Biochemist: Which surface of the target does this antibody cover?

Structural biologist: It lies across several strands, their adjoining loops and a neighbouring helical stretch. The target is a solute-binding protein family 5 domain-containing protein from Xanthobacter autotrophicus.

Biochemist: Here is the target sequence: MVQFEAHHQRLSREAPASSQGRVSEAKASGFAERAVEGVRVLTLRRDVTWTDGVQTAAIDALLIGPDASFSVVSDADDPADAQADFAQFLPRLIDLVLQTR

And here is the starting antibody Fv: VH: DVQLQESGPSLVKPSQTLSLTCSVTGDSIANSVSSWIRKFPGNRLEYMGYVFFDDRANYNPSLKSRISITRDTSKNQYYLDLNSVTTEDTATYYCANDPYYYWGQGTLVTVSA VL: DIVLTQSPATLSVTPGNSVSLSCRASQSVFTELHWYQQKSHESPRLLIKFASQSVSGIPSRFSGSGSGTDFTLSINSVETEDFGMYFCQQGFSLPYTFGGGTKLEIK

Backbone model:
Amino acid sequence: MVQFEAHHQRLSREAPASSQGRVSEAKASGFAERAVEGVRVLTLRRDVTWTDGVQTAAIDALLIGPDASFSVVSDADDPADAQADFAQFLPRLIDLVLQTR
Amino acid sequence: DVQLQESGPSLVKPSQTLSLTCSVTGDSIANSVSSWIRKFPGNRLEYMGYVFFDDRANYNPSLKSRISITRDTSKNQYYLDLNSVTTEDTATYYCANDPYYYWGQGTLVTVSA
Amino acid sequence: DIVLTQSPATLSVTPGNSVSLSCRASQSVFTELHWYQQKSHESPRLLIKFASQSVSGIPSRFSGSGSGTDFTLSINSVETEDFGMYFCQQGFSLPYTFGGGTKLEIK
């Protein structure tokens, strides 16, 4: 069972209500899991349509090391920028996961 | 420092299972990712798969469920089983370990009648 | 599968000169592209990780650049111990894949 994917799919369905009406739609997609420098990295893409018609994107990530874990969100105006920002910081996030324990 | 050493047969017949062992010294595999990579004649490298520190495995789809990577943390070893081999599986096999980017010396396995 | 195309296949250089090796991906791997060196009868050795990050114990004459689909490994002032094979590897998408390699040889 992949609780990470199910959790974020539920949060996306509930986003219009939980945002007090500022989000008109959110979708979670593209679940992936890989190993990066010995850390288990779970990611998905979240696309958000705001009530003013603006669209934004995020990468939601969970990084799991042997002794510690972190959740991270990378937001941007478009999905390629969200992924590029996440990719830029991923090595530092890995270092943090491994150094905390 | 961490050292990895592959061991197993150097010759395997077609249709048999290729079984290799990676013995690790200098650190525990309990907290690392244990992988197998192979190099074919002609210098083509293929990432075969890995087993994560929680025993989750991910395999290259090209190996079509012929592959199994398992580990025994009490012996600090991990293993490759490749079923139903053909001459196309002739390669040098490497074990490798994250996060330290250590590779074993490699072991040549020839698949031949 | 993401295909990594390395060029040139062989690069002949006089020691002391600088060279650049190319790796091109069939789709964006962002910055999750790593470079390995393999000398004859040795295990691969990581040179550069995440496109441009240095690796402890690797000489500073090795550097990497690029993102997306176009990546370069640069070797300033090639030394005789640098001759051998160089491979790029993407870690963005399973299955992880390697390029076909560039052979660096003495001119």

Numbering is sequential along each chain. What kind of evidence do we have?

Structural biologist: Every structure is modelled and every binding outcome is predicted from it, so nothing here is measured. Each round is compared with the parent, the best design so far.

Biochemist: The first round changes light-chain Gln53 to Tyr. What happens?

Structural biologist: The glutamine, in CDR-L2, rests against target Pro91. The mutation is predicted to stabilize the complex and is carried forward. Tyrosine touches the same proline, and its flat ring probably offers a broader surface to the proline ring.

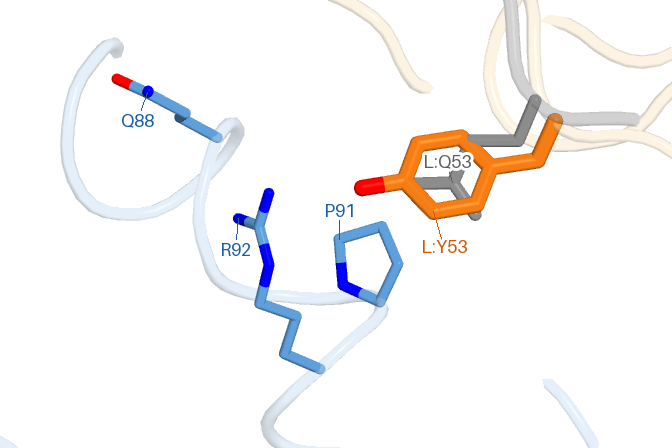
Light-chain Gln53 to Tyr, with the old side chain gray, the new one orange, and target Gln88, Pro91 and Arg92 blue. In every panel, a dashed line is a polar contact in that particular model; only those that persist from model to model count as bonds in the text.

Biochemist: What about heavy-chain Phe52 to Val?

Structural biologist: This CDR-H2 phenylalanine lies across target strand residues Glu33, Ala35 and Arg40. The variant is predicted to bind worse, so the parent stays. Valine keeps only the Arg40 contact and seems too short to span the patch.

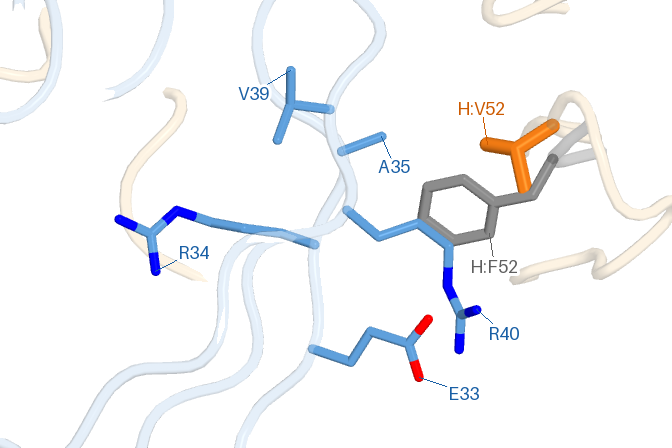
Heavy-chain Phe52 to Val, beside target Glu33, Ala35 and Arg40.

Biochemist: And light-chain Phe30 to Leu together with light-chain Phe50 to Met?

Structural biologist: Phe30, in CDR-L1, covers target helix residues Gln83, Ala84 and Ala87, while Phe50, in CDR-L2, meets target Val36, Glu37 and Pro91. The calculation strongly disfavors the pair, and it is dropped. No reliable binding arrangement emerges. Losing both rings may remove too much packing, but this round cannot apportion the damage.

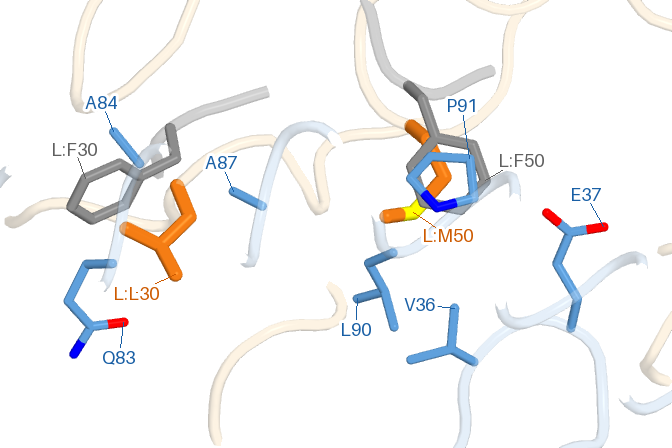
Light-chain Phe30 to Leu and Phe50 to Met, with target Val36, Glu37, Gln83, Ala84, Ala87 and Pro91.

Biochemist: How does heavy-chain Ser32 to Thr fare?

Structural biologist: That CDR-H1 serine has no consistent contact with the target. The score is essentially unchanged, and serine stays. Threonine does not engage the target either, which may be why its extra methyl group matters little.

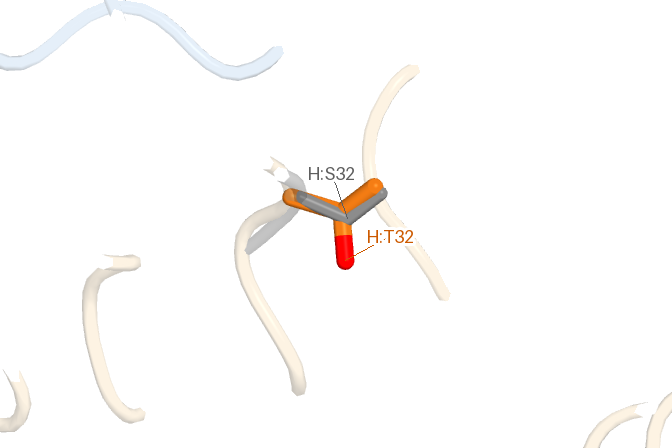
Heavy-chain Ser32 to Thr, with no target residue near enough to be drawn.

Biochemist: What does heavy-chain Phe52 to Leu do?

Structural biologist: It replaces the same ring over target Glu33, Ala35 and Arg40. Predicted binding is about equal, and the parent keeps phenylalanine. Leucine reaches target Ala35, Gly38 and Arg40. Set beside valine, this suggests that hydrophobic reach matters more here than aromaticity.

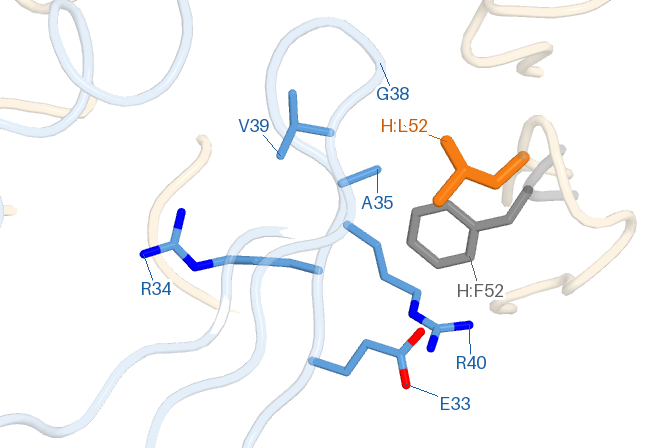
Heavy-chain Phe52 to Leu, near target Glu33, Ala35, Gly38 and Arg40.

Biochemist: Next comes light-chain Phe92 to Ser.

Structural biologist: Phe92, in CDR-L3, leans on target Gln83. Serine is inferior by the score and is not kept. It makes a backbone hydrogen bond to target Arg34, which apparently does not repay the lost packing against the helix.

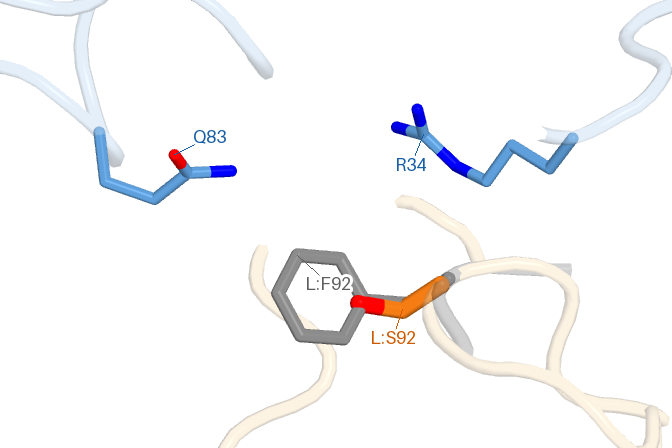
Light-chain Phe92 to Ser, with target Arg34 and Gln83.

Biochemist: What about light-chain Phe30 to Lys?

Structural biologist: The ring sits on target Gln83, Ala84 and Ala87. Lysine is predicted to destabilize the complex greatly, so the parent stands. The antibody cannot be placed with confidence, but a flexible, charged side chain is plausibly a poor cover for an alanine-rich helix face.

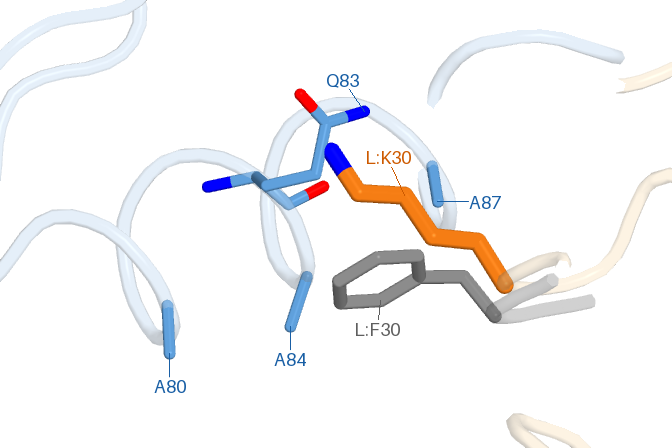
Light-chain Phe30 to Lys, laid onto the parent's pose beside target Ala80, Gln83, Ala84 and Ala87.

Biochemist: And light-chain Phe30 to Leu by itself?

Structural biologist: Phenylalanine starts from those same helix contacts. Leucine is disfavored by the calculation and set aside. It still touches target Gln83 and Ala87 but misses Ala84, and light-chain Phe92 loses its contact with target Gln83. Hydrophobicity alone seems insufficient here, and a broad ring may fit better.

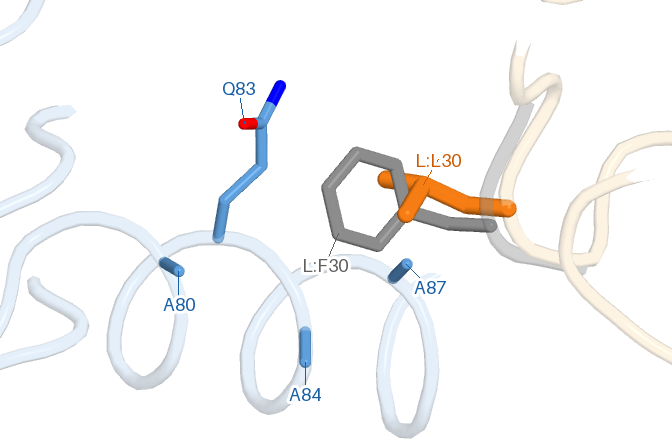
Light-chain Phe30 to Leu, facing target Ala80, Gln83, Ala84 and Ala87.

Biochemist: The next round combines heavy-chain Phe53 to Asp and heavy-chain Asp54 to Gln.

Structural biologist: Both are in CDR-H2. Phe53 lies against target Ile64, Gly65 and Pro66, and Asp54 forms a salt bridge with target Arg40. The pair is predicted to bind worse and is discarded. Asp53 takes over the salt bridge, but Gln54 finds no lasting partner, the ring's packing disappears, and contacts elsewhere are lost, including heavy-chain Val33 with target Gly38. Moving the charge probably cannot offset those losses, though the mutations are not separated.

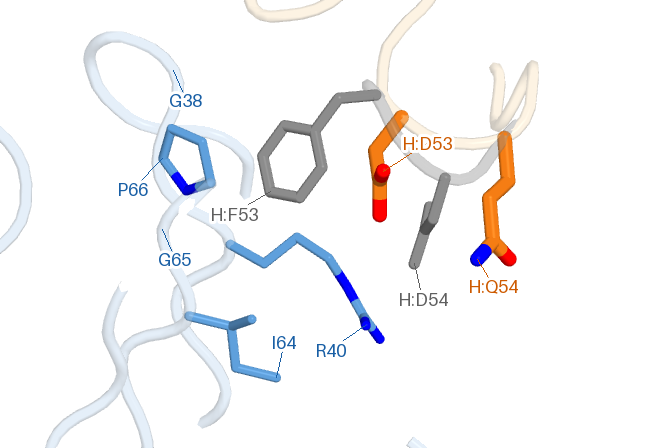
Heavy-chain Phe53 to Asp and Asp54 to Gln, with target Gly38, Arg40, Ile64, Gly65 and Pro66.

Biochemist: What of heavy-chain Phe52 to Trp with light-chain Tyr96 to Trp?

Structural biologist: Phe52 spans target Glu33, Ala35 and Arg40. Tyr96, in CDR-L3, touches target Arg34 and hydrogen bonds to the backbone of target Ala35. By the score the combination is inferior, and neither change is kept. Trp52 adds target Arg34 and Val39 to its contacts, while Trp96 simply rests on Ala35. The hydrogen bonds to Ala35 from light-chain position 96 and heavy-chain Tyr50 vanish, and light-chain Phe50 and Phe92 lose touch with target Glu37 and Gln83, respectively. The larger rings together may crowd their neighbours out of position.

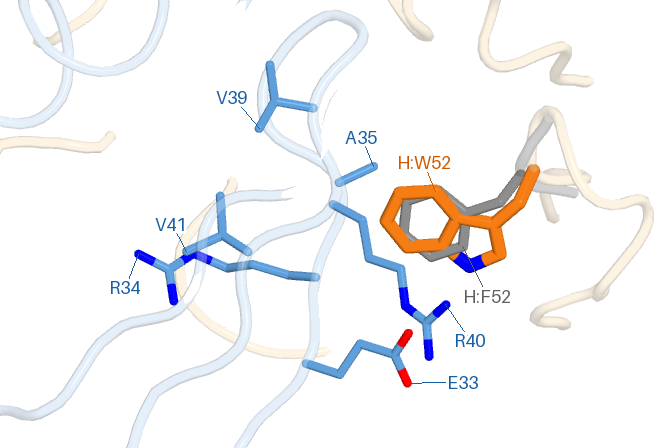
Heavy-chain Phe52 to Trp, among target Glu33, Arg34, Ala35, Val39 and Arg40.

Biochemist: How about heavy-chain Asp54 to Asn?

Structural biologist: The aspartate pairs with target Arg40. Asparagine is predicted to bind far worse, so aspartate remains. There is no trustworthy pose to inspect, but asparagine is similar in size and uncharged, which points to the lost salt bridge as the likely cause.

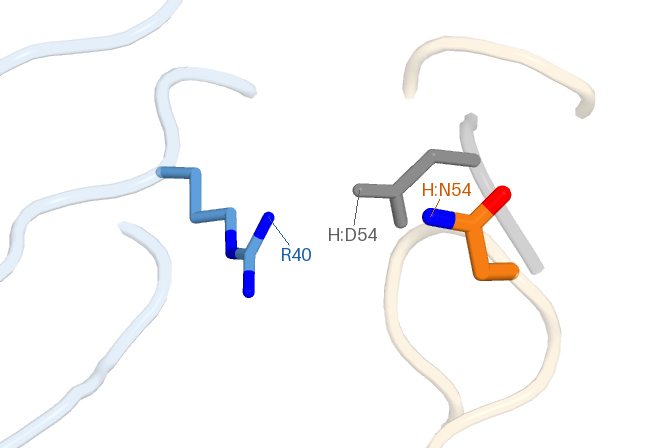
Heavy-chain Asp54 to Asn, next to target Arg40.

Biochemist: And light-chain Lys49 to Tyr?

Structural biologist: This framework lysine lies against target Glu37 and forms a salt bridge with it. The mutation is heavily disfavored by the calculation and is left behind. The modelled placement becomes uncertain. My inference is that Glu37 needs a positive partner, which tyrosine cannot be.

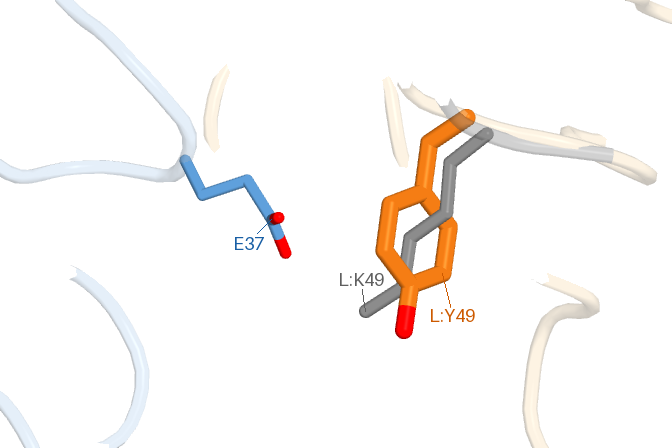
Light-chain Lys49 to Tyr, superimposed on the parent's pose near target Glu37.

Biochemist: What happens with heavy-chain Asp98 to Asn?

Structural biologist: Asp98, in CDR-H3, also touches target Glu37. Asparagine is superior by the score and joins light-chain Tyr53 in the parent. It keeps that contact and adds target Gly38. Removing a negative charge beside a glutamate probably relieves repulsion while preserving shape.

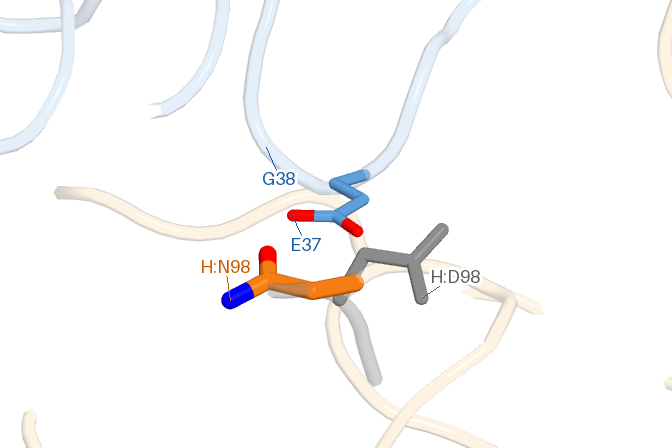
Heavy-chain Asp98 to Asn, beside target Glu37 and Gly38.

Biochemist: Now take light-chain Phe30 to Tyr with light-chain Tyr96 to Asn.

Structural biologist: In this parent, Phe30 touches target Gln83 and Ala84, while Tyr96 meets target Arg34 and hydrogen bonds to the Ala35 backbone. The pair is predicted to bind better, and both mutations are carried forward. Tyr30 covers target Gln83, Ala84 and Ala87, whereas Asn96 has no persistent target contact. Fuller helix coverage might help, as might less bulk at position 96, but neither mutation appears alone, so neither earns the credit.

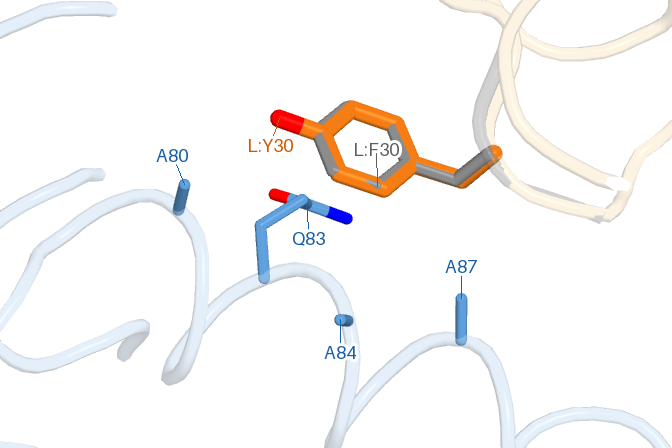
Light-chain Phe30 to Tyr, against target Ala80, Gln83, Ala84 and Ala87.

Biochemist: What about heavy-chain Arg56 to Trp?

Structural biologist: This CDR-H2 arginine forms a salt bridge with target Glu33 and touches target Met1 and Arg40, despite sharing the latter's charge. Tryptophan is predicted to destabilize the complex severely, and the parent is retained. No dependable pose results. Losing the salt bridge and adding a rigid ring may outweigh any relief of repulsion.

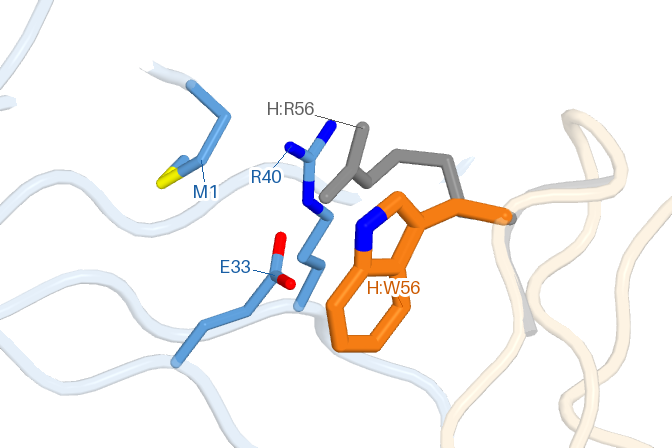
Heavy-chain Arg56 to Trp, laid onto the parent's pose with target Met1, Glu33 and Arg40.

Biochemist: Which design comes out best overall?

Structural biologist: The one combining heavy-chain Asp98 to Asn with light-chain Phe30 to Tyr, Gln53 to Tyr and Tyr96 to Asn. It is predicted to bind far better than the start, and its interface is modelled with confidence.

Its sequence is: VH: DVQLQESGPSLVKPSQTLSLTCSVTGDSIANSVSSWIRKFPGNRLEYMGYVFFDDRANYNPSLKSRISITRDTSKNQYYLDLNSVTTEDTATYYCANNPYYYWGQGTLVTVSA VL: DIVLTQSPATLSVTPGNSVSLSCRASQSVYTELHWYQQKSHESPRLLIKFASYSVSGIPSRFSGSGSGTDFTLSINSVETEDFGMYFCQQGFSLPNTFGGGTKLEIK

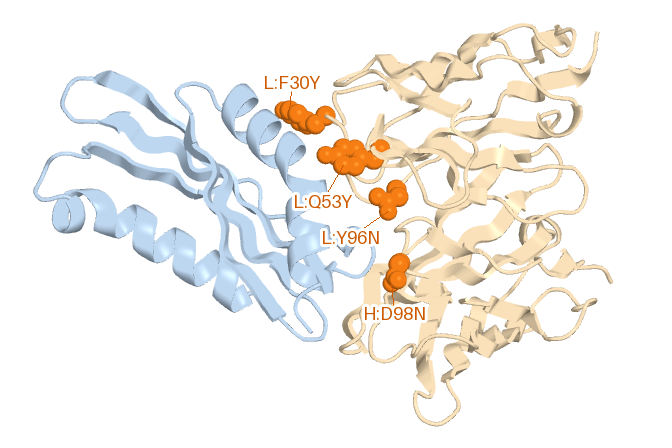
The whole final complex, with the target pale blue, the binder pale orange and the side chains that differ from the start as orange spheres.

Biochemist: So what does this target want from a binder?

Structural biologist: The predictions favor matched charges along the strands and their loop: heavy-chain Asp54 for target Arg40, heavy-chain Arg56 for target Glu33, and light-chain Lys49 for target Glu37, with a neutral amide nearby at heavy-chain position 98.

They also favor aromatic rings over the helical stretch, at light-chain positions 30, 53 and 92. Light-chain Phe50 and heavy-chain Phe53 look worth keeping, although they are changed only in pairs. Heavy-chain position 52 suits a hydrophobic side chain with the reach of phenylalanine or leucine, while light-chain position 96 can give up its contacts, at least alongside Tyr30.

The predictions argue against breaking those salt bridges, placing an acid beside target Glu37, trading the helix-facing rings for smaller or charged side chains, and putting tryptophan at heavy-chain position 52 and light-chain position 96 together.